A minibinder against a bacterial DUF2442 domain-containing protein

The target, a bacterial DUF2442 domain-containing protein, had this sequence: MIVPKIKTAVVADQNTLVITFDNGEVKQYNISRLLTNEVFSPLKNQAFFKNVKVEPGGYAVYWNDMIDISEYELWKNGISDNSLNA

The starting minibinder, 94 residues long, had this sequence: MKLQDLSLEELEKILKLLQEKKKEYEKQGRFGGVDIAISIIERIIEIKKVKSKEEKEKYKKDLEDLVKYAKEKVKTNPENYGGGVLKKILEYVQ

This is the structural model for those sequences.
Amino acid sequence: MIVPKIKTAVVADQNTLVITFDNGEVKQYNISRLLTNEVFSPLKNQAFFKNVKVEPGGYAVYWNDMIDISEYELWKNGISDNSLNA
Amino acid sequence: MKLQDLSLEELEKILKLLQEKKKEYEKQGRFGGVDIAISIIERIIEIKKVKSKEEKEKYKKDLEDLVKYAKEKVKTNPENYGGGVLKKILEYVQ
């Protein structure tokens, strides 16, 4: 099954992204397990983390050329939760 | 030989191997390249499965765009994308 492309991304709290996909689904993704990887350690800075952007084409969210998270990762390991729809 | 010339059975085996490698990389805190490799294989599989000519052409365009994106990622972020699985997959997608 082809993973849907990212439409929007926002930060919900200290370590949580809220991602909307082009199929209408919404998922939360917690970045805490990534923060042990040196590549992602700059995301500990909240101002930097909040400046998340969606790559053209919806293939990833990114913060710079070195720090991104793929649509596949966000979809596969993101959590669908009815509280997001409340 | 191109990935597009493989049978659905062969492609599904490659997909399964990549998905197992993804699980392994998750334990090591590694991301990026294997995800794109999986996404490429999934699109090739879908192109072979769809019956509609319109859907097939849409997925072919989507595959072309994804491959272009992947090549750019390998070039701009070789430390995270330039090794291993993704580079190998890109050699066989044409």

Every structure and binding effect described here was predicted by computation, not measured.

The site mixed exposed hydrophobic side chains with many acidic ones. The binder's first two helices met target Tyr72 and Glu73, and the second also reached target Leu34, Phe40, Ser70 and Ile2. The third helix lay against target Ile2, Lys5, Glu55 and Tyr59, and the loop after it met target Asp65, Met66 and Asp68. Each candidate was made from, and compared with, the current lead, which at first was the starting design.

Candidate 1. With p.Phe31Ser and p.Leu66Val, the binder was predicted to bind more loosely. In helix 2, binder Phe31 had rested against target Arg33, Leu34, Phe40 and Glu73, whereas serine made no lasting contact. In helix 3, Val66 still met target Tyr59 but lacked leucine's backbone hydrogen bond to it. Salt bridges to target Glu71 and Lys5 also disappeared. Uncovering a hydrophobic patch was a plausible cost, although neither change was tested alone.

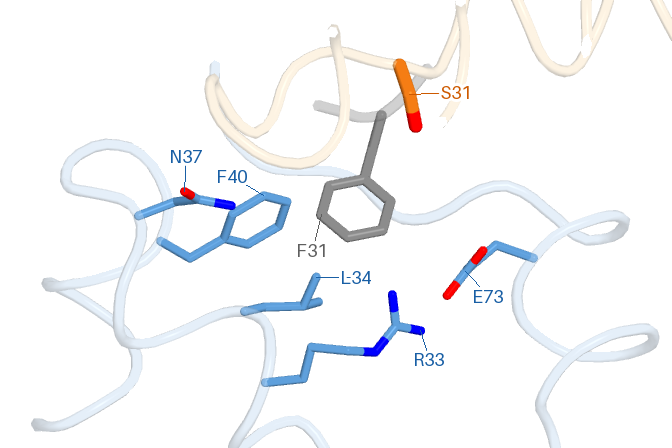
The p.Phe31Ser change beside target Arg33, Leu34, Phe40 and Glu73, with the old side chain gray, the new one orange and target residues blue. Only one of the repeated predictions is pictured each time, with dashes for its possible hydrogen bonds; some don't hold up in repeat predictions, and the text doesn't count them.

Candidate 2. Introducing p.Glu42Arg and p.Asp62Asn gave far looser predicted binding. Binder Glu42, in helix 2, had only grazed the target's first three residues and Tyr72, while Asp62, in helix 3, had formed a salt bridge with target Lys5. No reliable bound structure emerged. Removing two negative charges and adding a positive one near the target's amino terminus may have been unfavorable.

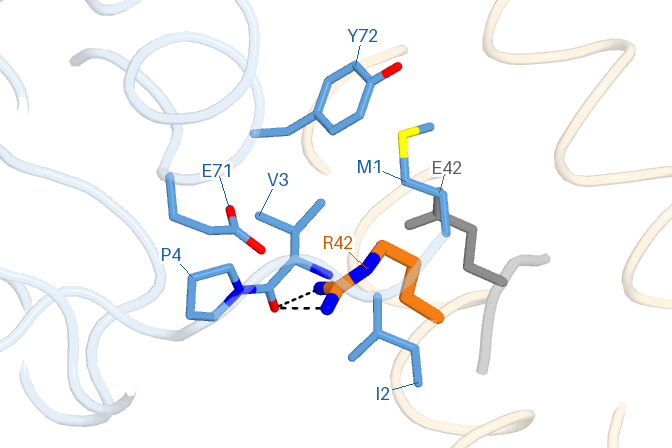
The p.Glu42Arg change beside target Met1, Ile2, Val3 and Tyr72.

Candidate 3. The change p.Asp35Tyr appeared to hurt modelled binding severely. Binder Asp35, in helix 2, had hydrogen-bonded to target Ser70 and fitted against both Ser70 and Tyr72, despite lying near the like-charged target Glu73. The tyrosine variant could not be placed with confidence, so crowding by its large ring remained an inference.

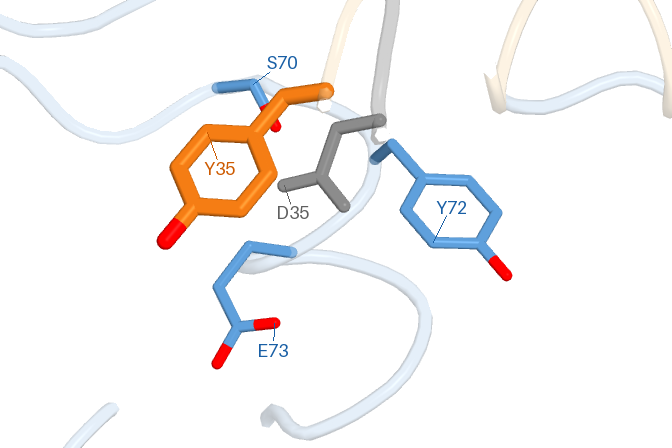
The p.Asp35Tyr change beside target Ser70, Tyr72 and Glu73.

Candidate 4. With p.Lys22Arg introduced, the predicted affinity rose. Like lysine, arginine at this helix 1 position lay against target Tyr72 and formed a salt bridge with target Glu73. A backbone hydrogen bond to target Asn37 merely moved from binder Gly29 to Gln28. The contacts did not explain the gain, though a flat guanidinium group may suit a neighboring ring and carboxylate better than an amine does. This candidate became the current lead.

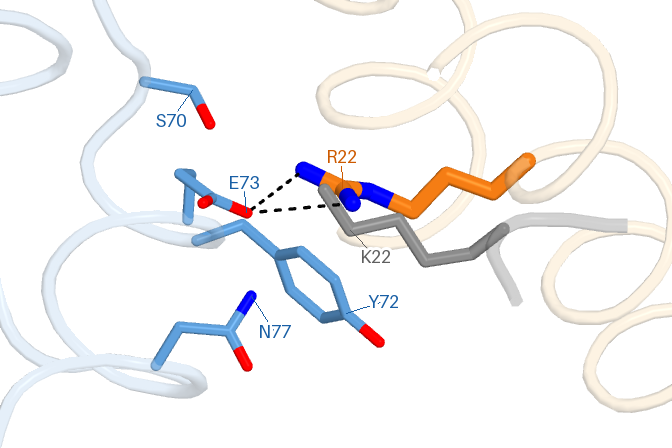
The p.Lys22Arg change beside target Ser70, Tyr72, Glu73 and Asn77.

Candidate 5. Carrying p.Asp35His, the binder formed a far weaker computed interaction than the current lead. Histidine kept the hydrogen bond to target Ser70 and the packing against Ser70 and Tyr72, and also met Glu73. However, binder Arg22 lost its salt bridge to target Glu73, and binder Gln28 its bond to target Asn37. Bonding to Ser70 thus seemed insufficient, and aspartate's small size or charge probably mattered too.

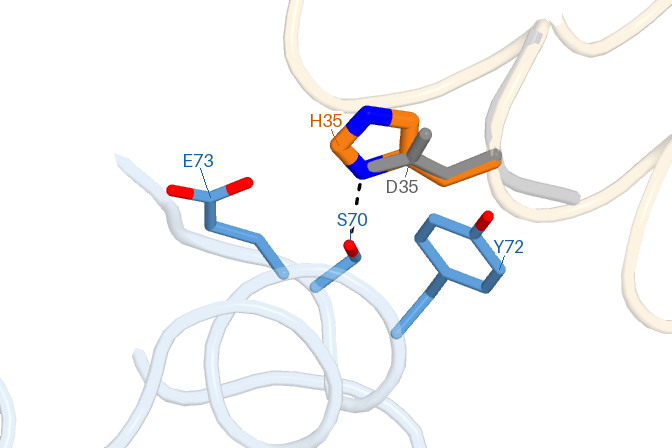
The p.Asp35His change beside target Ser70, Tyr72 and Glu73.

Candidate 6. Relative to the current lead, p.Gln28Tyr left the predicted association about the same. This helix 1 residue gave up its backbone hydrogen bond to target Asn37, but binder Glu26 and Gly29 formed such bonds instead, perhaps compensating. Elsewhere, binder Arg22 lost its packing against target Tyr72. The change was not kept.

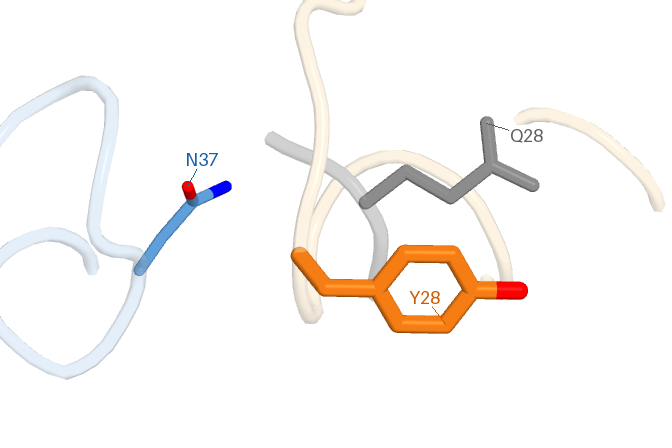
The p.Gln28Tyr change beside target Asn37.

Candidate 7. With p.Phe31Lys and p.Tyr59Arg, the binder was predicted to bind far more loosely. Binder Lys31 formed a salt bridge with target Glu73 but surrendered phenylalanine's packing against target Leu34 and Phe40. In helix 3, the binder's own Tyr59 had rested on target Ile2, which arginine scarcely reached. Both changes put charges where rings had covered hydrophobic surface, a likely penalty that could not be divided between them.

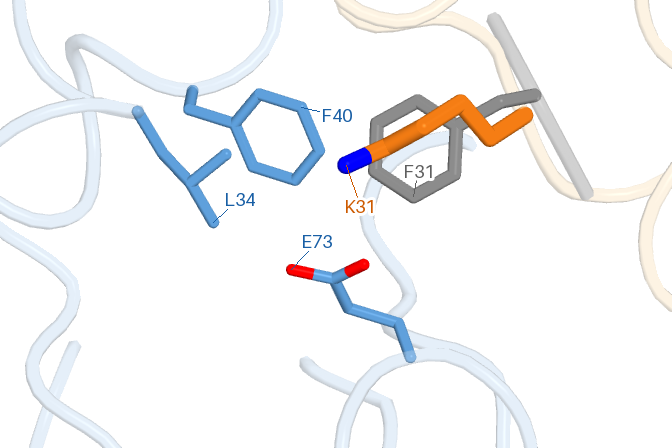
The p.Phe31Lys change beside target Leu34, Phe40 and Glu73.

Candidate 8. Introducing p.Asp65Val and p.Tyr69Val into helix 3 gave looser computed binding. Binder position 65 only skirted target Tyr59 in either form. Binder Tyr69 had hydrogen-bonded to target Glu55 and lain against Glu55 and Tyr59, whereas valine just brushed Glu55. Binder Leu66 also lost its backbone bond to target Tyr59. The missing tyrosine seemed the likelier cause, though it was not isolated.

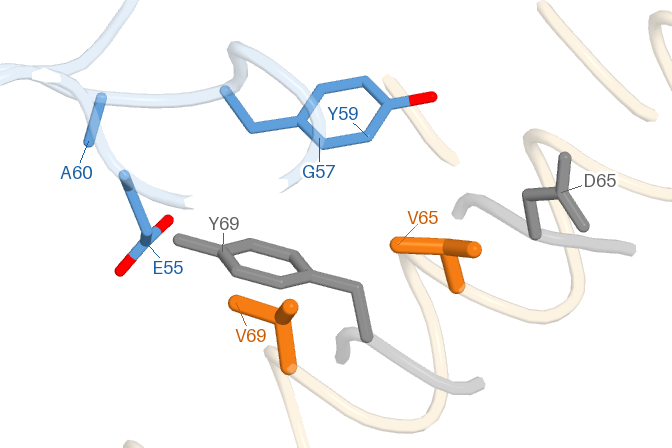
The p.Tyr69Val and p.Asp65Val changes beside target Glu55, Gly57, Tyr59 and Ala60.

Candidate 9. Together, p.Ser39Val and p.Arg43Tyr in helix 2 appeared to help modelled binding. Binder Ser39 had hardly touched target Glu71, whereas valine settled against target Tyr72. Binder Tyr43 packed against target Ile2, as arginine had. Better nonpolar cover of both residues may have outweighed the lost links to target Asn37 and Asp68, but neither change could be credited alone. Both joined Arg22 in the new current lead.

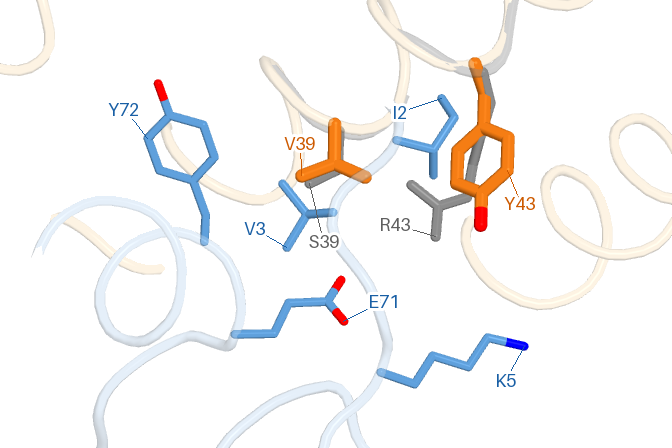
The p.Arg43Tyr and p.Ser39Val changes beside target Ile2, Val3, Lys5, Glu71 and Tyr72.

Candidate 10. With p.Asp35Met introduced, the predicted affinity fell sharply. Methionine lay against target Tyr72 and Glu73 but lacked aspartate's hydrogen bond to target Ser70. Binder Glu26 also lost a salt bridge with target Arg33, although binder Lys73 regained one with target Asp68. A longer, nonpolar side chain apparently could not stand in for the compact carboxylate.

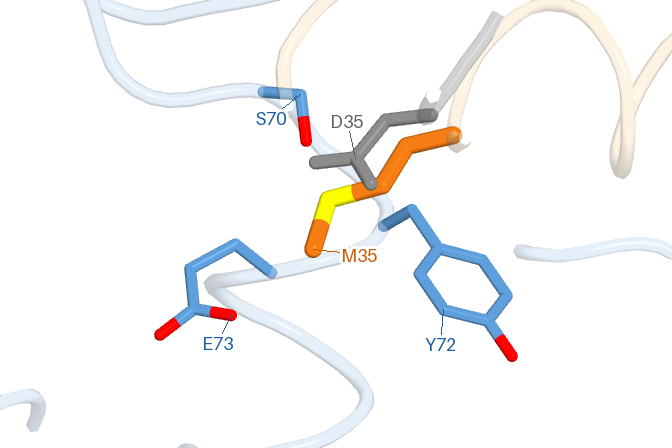
The p.Asp35Met change beside target Ser70, Tyr72 and Glu73.

Candidate 11. Carrying p.Gln19Lys, the binder formed a computed interaction that roughly matched that of the current lead. Glutamine and lysine alike only brushed target Tyr72 from helix 1, so the added charge seemed to find no partner. The current lead stood.

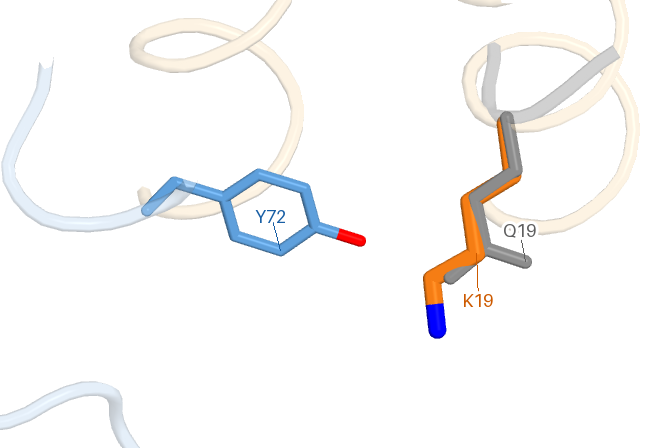
The p.Gln19Lys change beside target Tyr72.

Candidate 12. Relative to the current lead, p.Tyr69Leu with p.Asn77Thr weakened the predicted association. Binder Leu69 still rested on target Tyr59 but lost both the packing and the hydrogen bond with target Glu55. In the binder's loop, Thr77 touched target Asp65 without asparagine's bond to its backbone. Either lost bond may have contributed, and new contacts between binder Arg30 and target Met66 did not make up the difference.

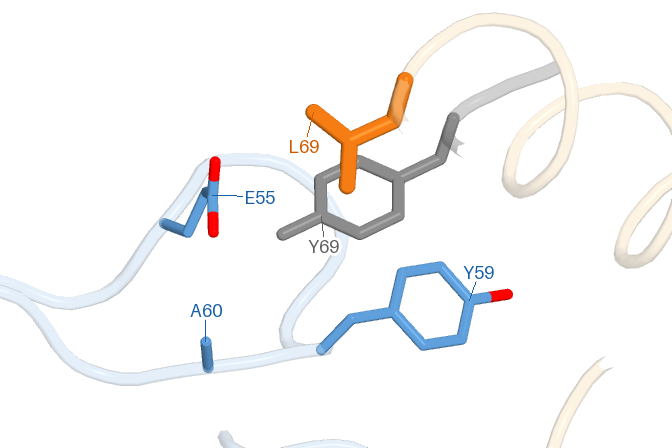
The p.Tyr69Leu change beside target Glu55, Tyr59 and Ala60.

Candidate 13. With p.Gln28Lys, the binder was predicted to bind much like the current lead. Both side chains made only glancing contact with target Asn37 and Val39, as befits a position on the rim. Binder Lys27 lost its backbone bond to target Asn37 at no evident cost. The change was not kept.

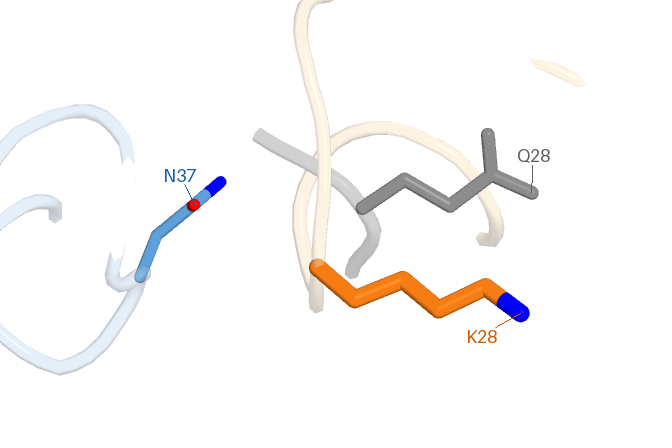
The p.Gln28Lys change beside target Asn37.

Candidate 14. Introducing p.Gln28Lys together with p.Val74Ala left computed binding about steady. This time binder Lys28 formed a backbone hydrogen bond with target Asn37, while binder Asn80 lost its bond to the backbone of target Asp65. Position 74, in the binder's helix 3, had no consistent target contact as valine or alanine. Neither change was carried forward.

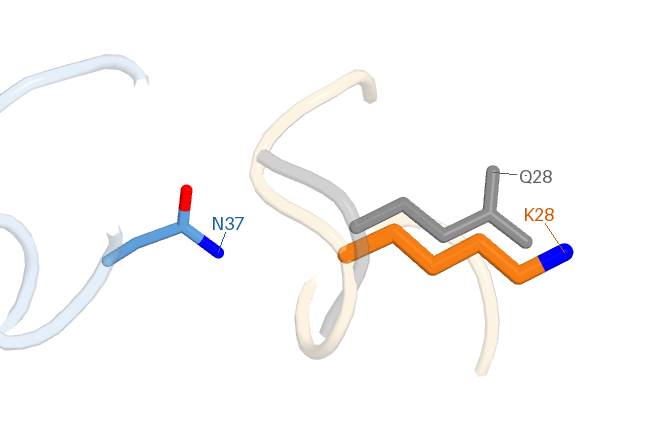
The p.Gln28Lys change in this candidate, beside target Asn37.

Candidate 15. The pair p.Gln28Lys and p.Asn80Lys appeared neutral for modelled binding. Binder position 28 stayed peripheral. In the loop, binder Lys80 exchanged asparagine's bond to the backbone of target Asp65 for one to that of target Met66, lay against Met66 and formed a salt bridge with target Asp68. The cost of desolvating and ordering a flexible lysine may have cancelled these additions. The current lead was retained.

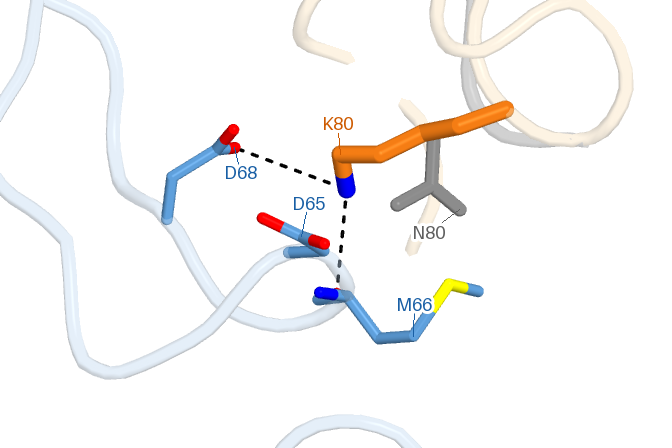
The p.Asn80Lys change beside target Asp65, Met66 and Asp68.

Candidate 16. With p.Asn77Trp and p.Tyr81Lys introduced, the predicted affinity fell. Binder Trp77 lost asparagine's bond to the backbone of target Asp65 and only grazed target Asp68. Binder Lys81 replaced tyrosine's hydrogen bond to Asp68 with a salt bridge. Binder Asn80 also let go of target Asp65, and binder Arg22 of target Tyr72. The loop's original hydrogen bonds may have seated the binder better, though the two changes were not separated.

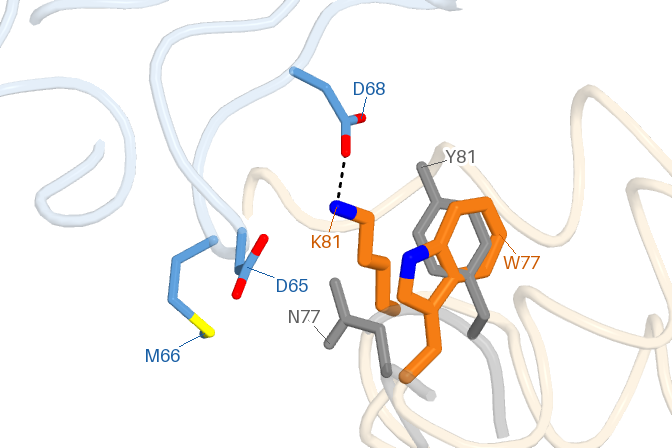
The p.Tyr81Lys and p.Asn77Trp changes beside target Asp65, Met66 and Asp68, with the old binder laid onto the new pose.

Candidate 17. Carrying p.Asp35Thr and p.Lys73Arg, the binder formed a far weaker computed interaction than the current lead. Binder Asp35 had bonded to target Ser70, and Lys73, in helix 3, had paired with target Glu55. The new complex was too uncertain for its contacts to be read. Because arginine preserved the charge and other replacements of Asp35 had fared badly, threonine was the stronger suspect, hinting that small size alone was not enough there.

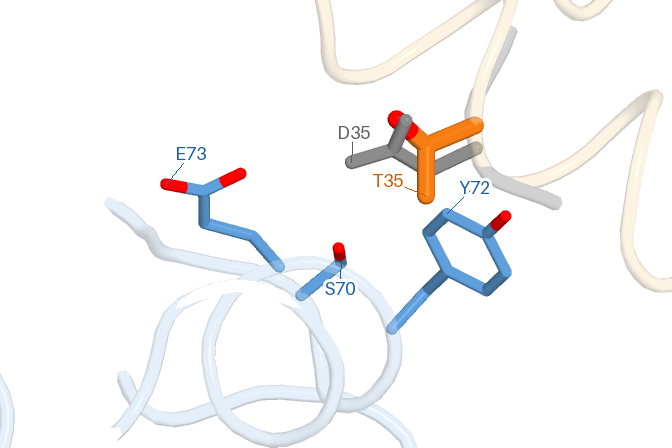
The p.Asp35Thr change beside target Ser70, Tyr72 and Glu73.

Candidate 18. Relative to the current lead, p.Asp65Asn did not appreciably alter the predicted association. Acid and amide both only skimmed target Tyr59, suggesting that this charge mattered little. Polar links to target Asn37, Asp65 and Asp68 shifted again, and the change was not kept.

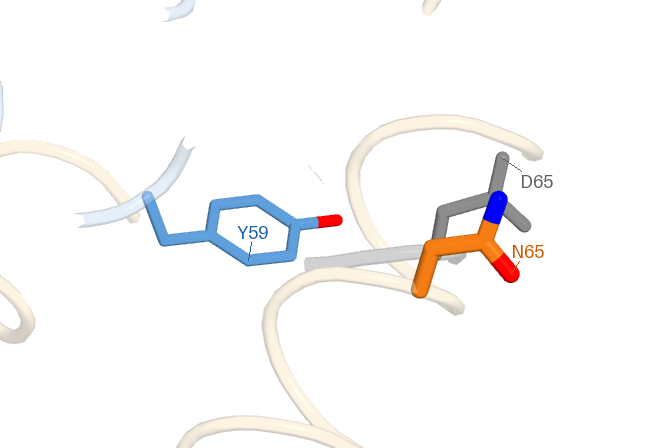
The p.Asp65Asn change beside target Tyr59.

The best design overall was candidate 9, which carried p.Lys22Arg, p.Ser39Val and p.Arg43Tyr. Its predicted binding was far better than that of the starting design, and its interface was modelled with confidence.

Its sequence was: MKLQDLSLEELEKILKLLQEKRKEYEKQGRFGGVDIAIVIIEYIIEIKKVKSKEEKEKYKKDLEDLVKYAKEKVKTNPENYGGGVLKKILEYVQ

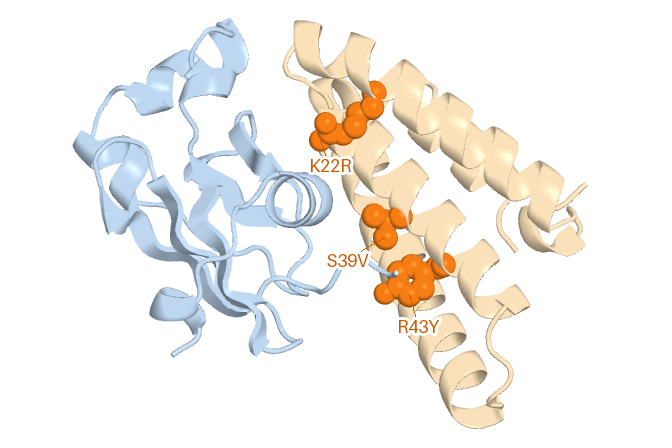
The whole final complex, with the target pale blue, the binder pale orange and the side chains that differ from the start as orange spheres.

Against this target, the predictions favored above all an aspartate at binder position 35, facing target Ser70 and Tyr72. Around it they favored arginine at 22, spanning target Tyr72 and Glu73, and aliphatic residues at 38 and 39 against the same ring. The hydrophobic patches appeared to want aromatic cover, from binder Phe31 over target Leu34 and Phe40 and from binder Tyr43 and Tyr59 over target Ile2. Binder Tyr69 offered both a ring for target Tyr59 and a hydrogen bond for target Glu55. The favored polar pairs joined binder Asp62, Lys73, Asn77 and Tyr81 to target Lys5, Glu55, the Asp65 backbone and Asp68, respectively. Apart from positions 22 and 35, these preferences rested on paired changes or on modelled contacts alone.

The predictions argued against replacing binder Asp35, exchanging interface rings for smaller or charged side chains, or giving up the hydrogen bond of binder Asn77. They offered little reward for the changes tried at binder positions 19, 28, 65, 74 and 80, even where a new salt bridge formed.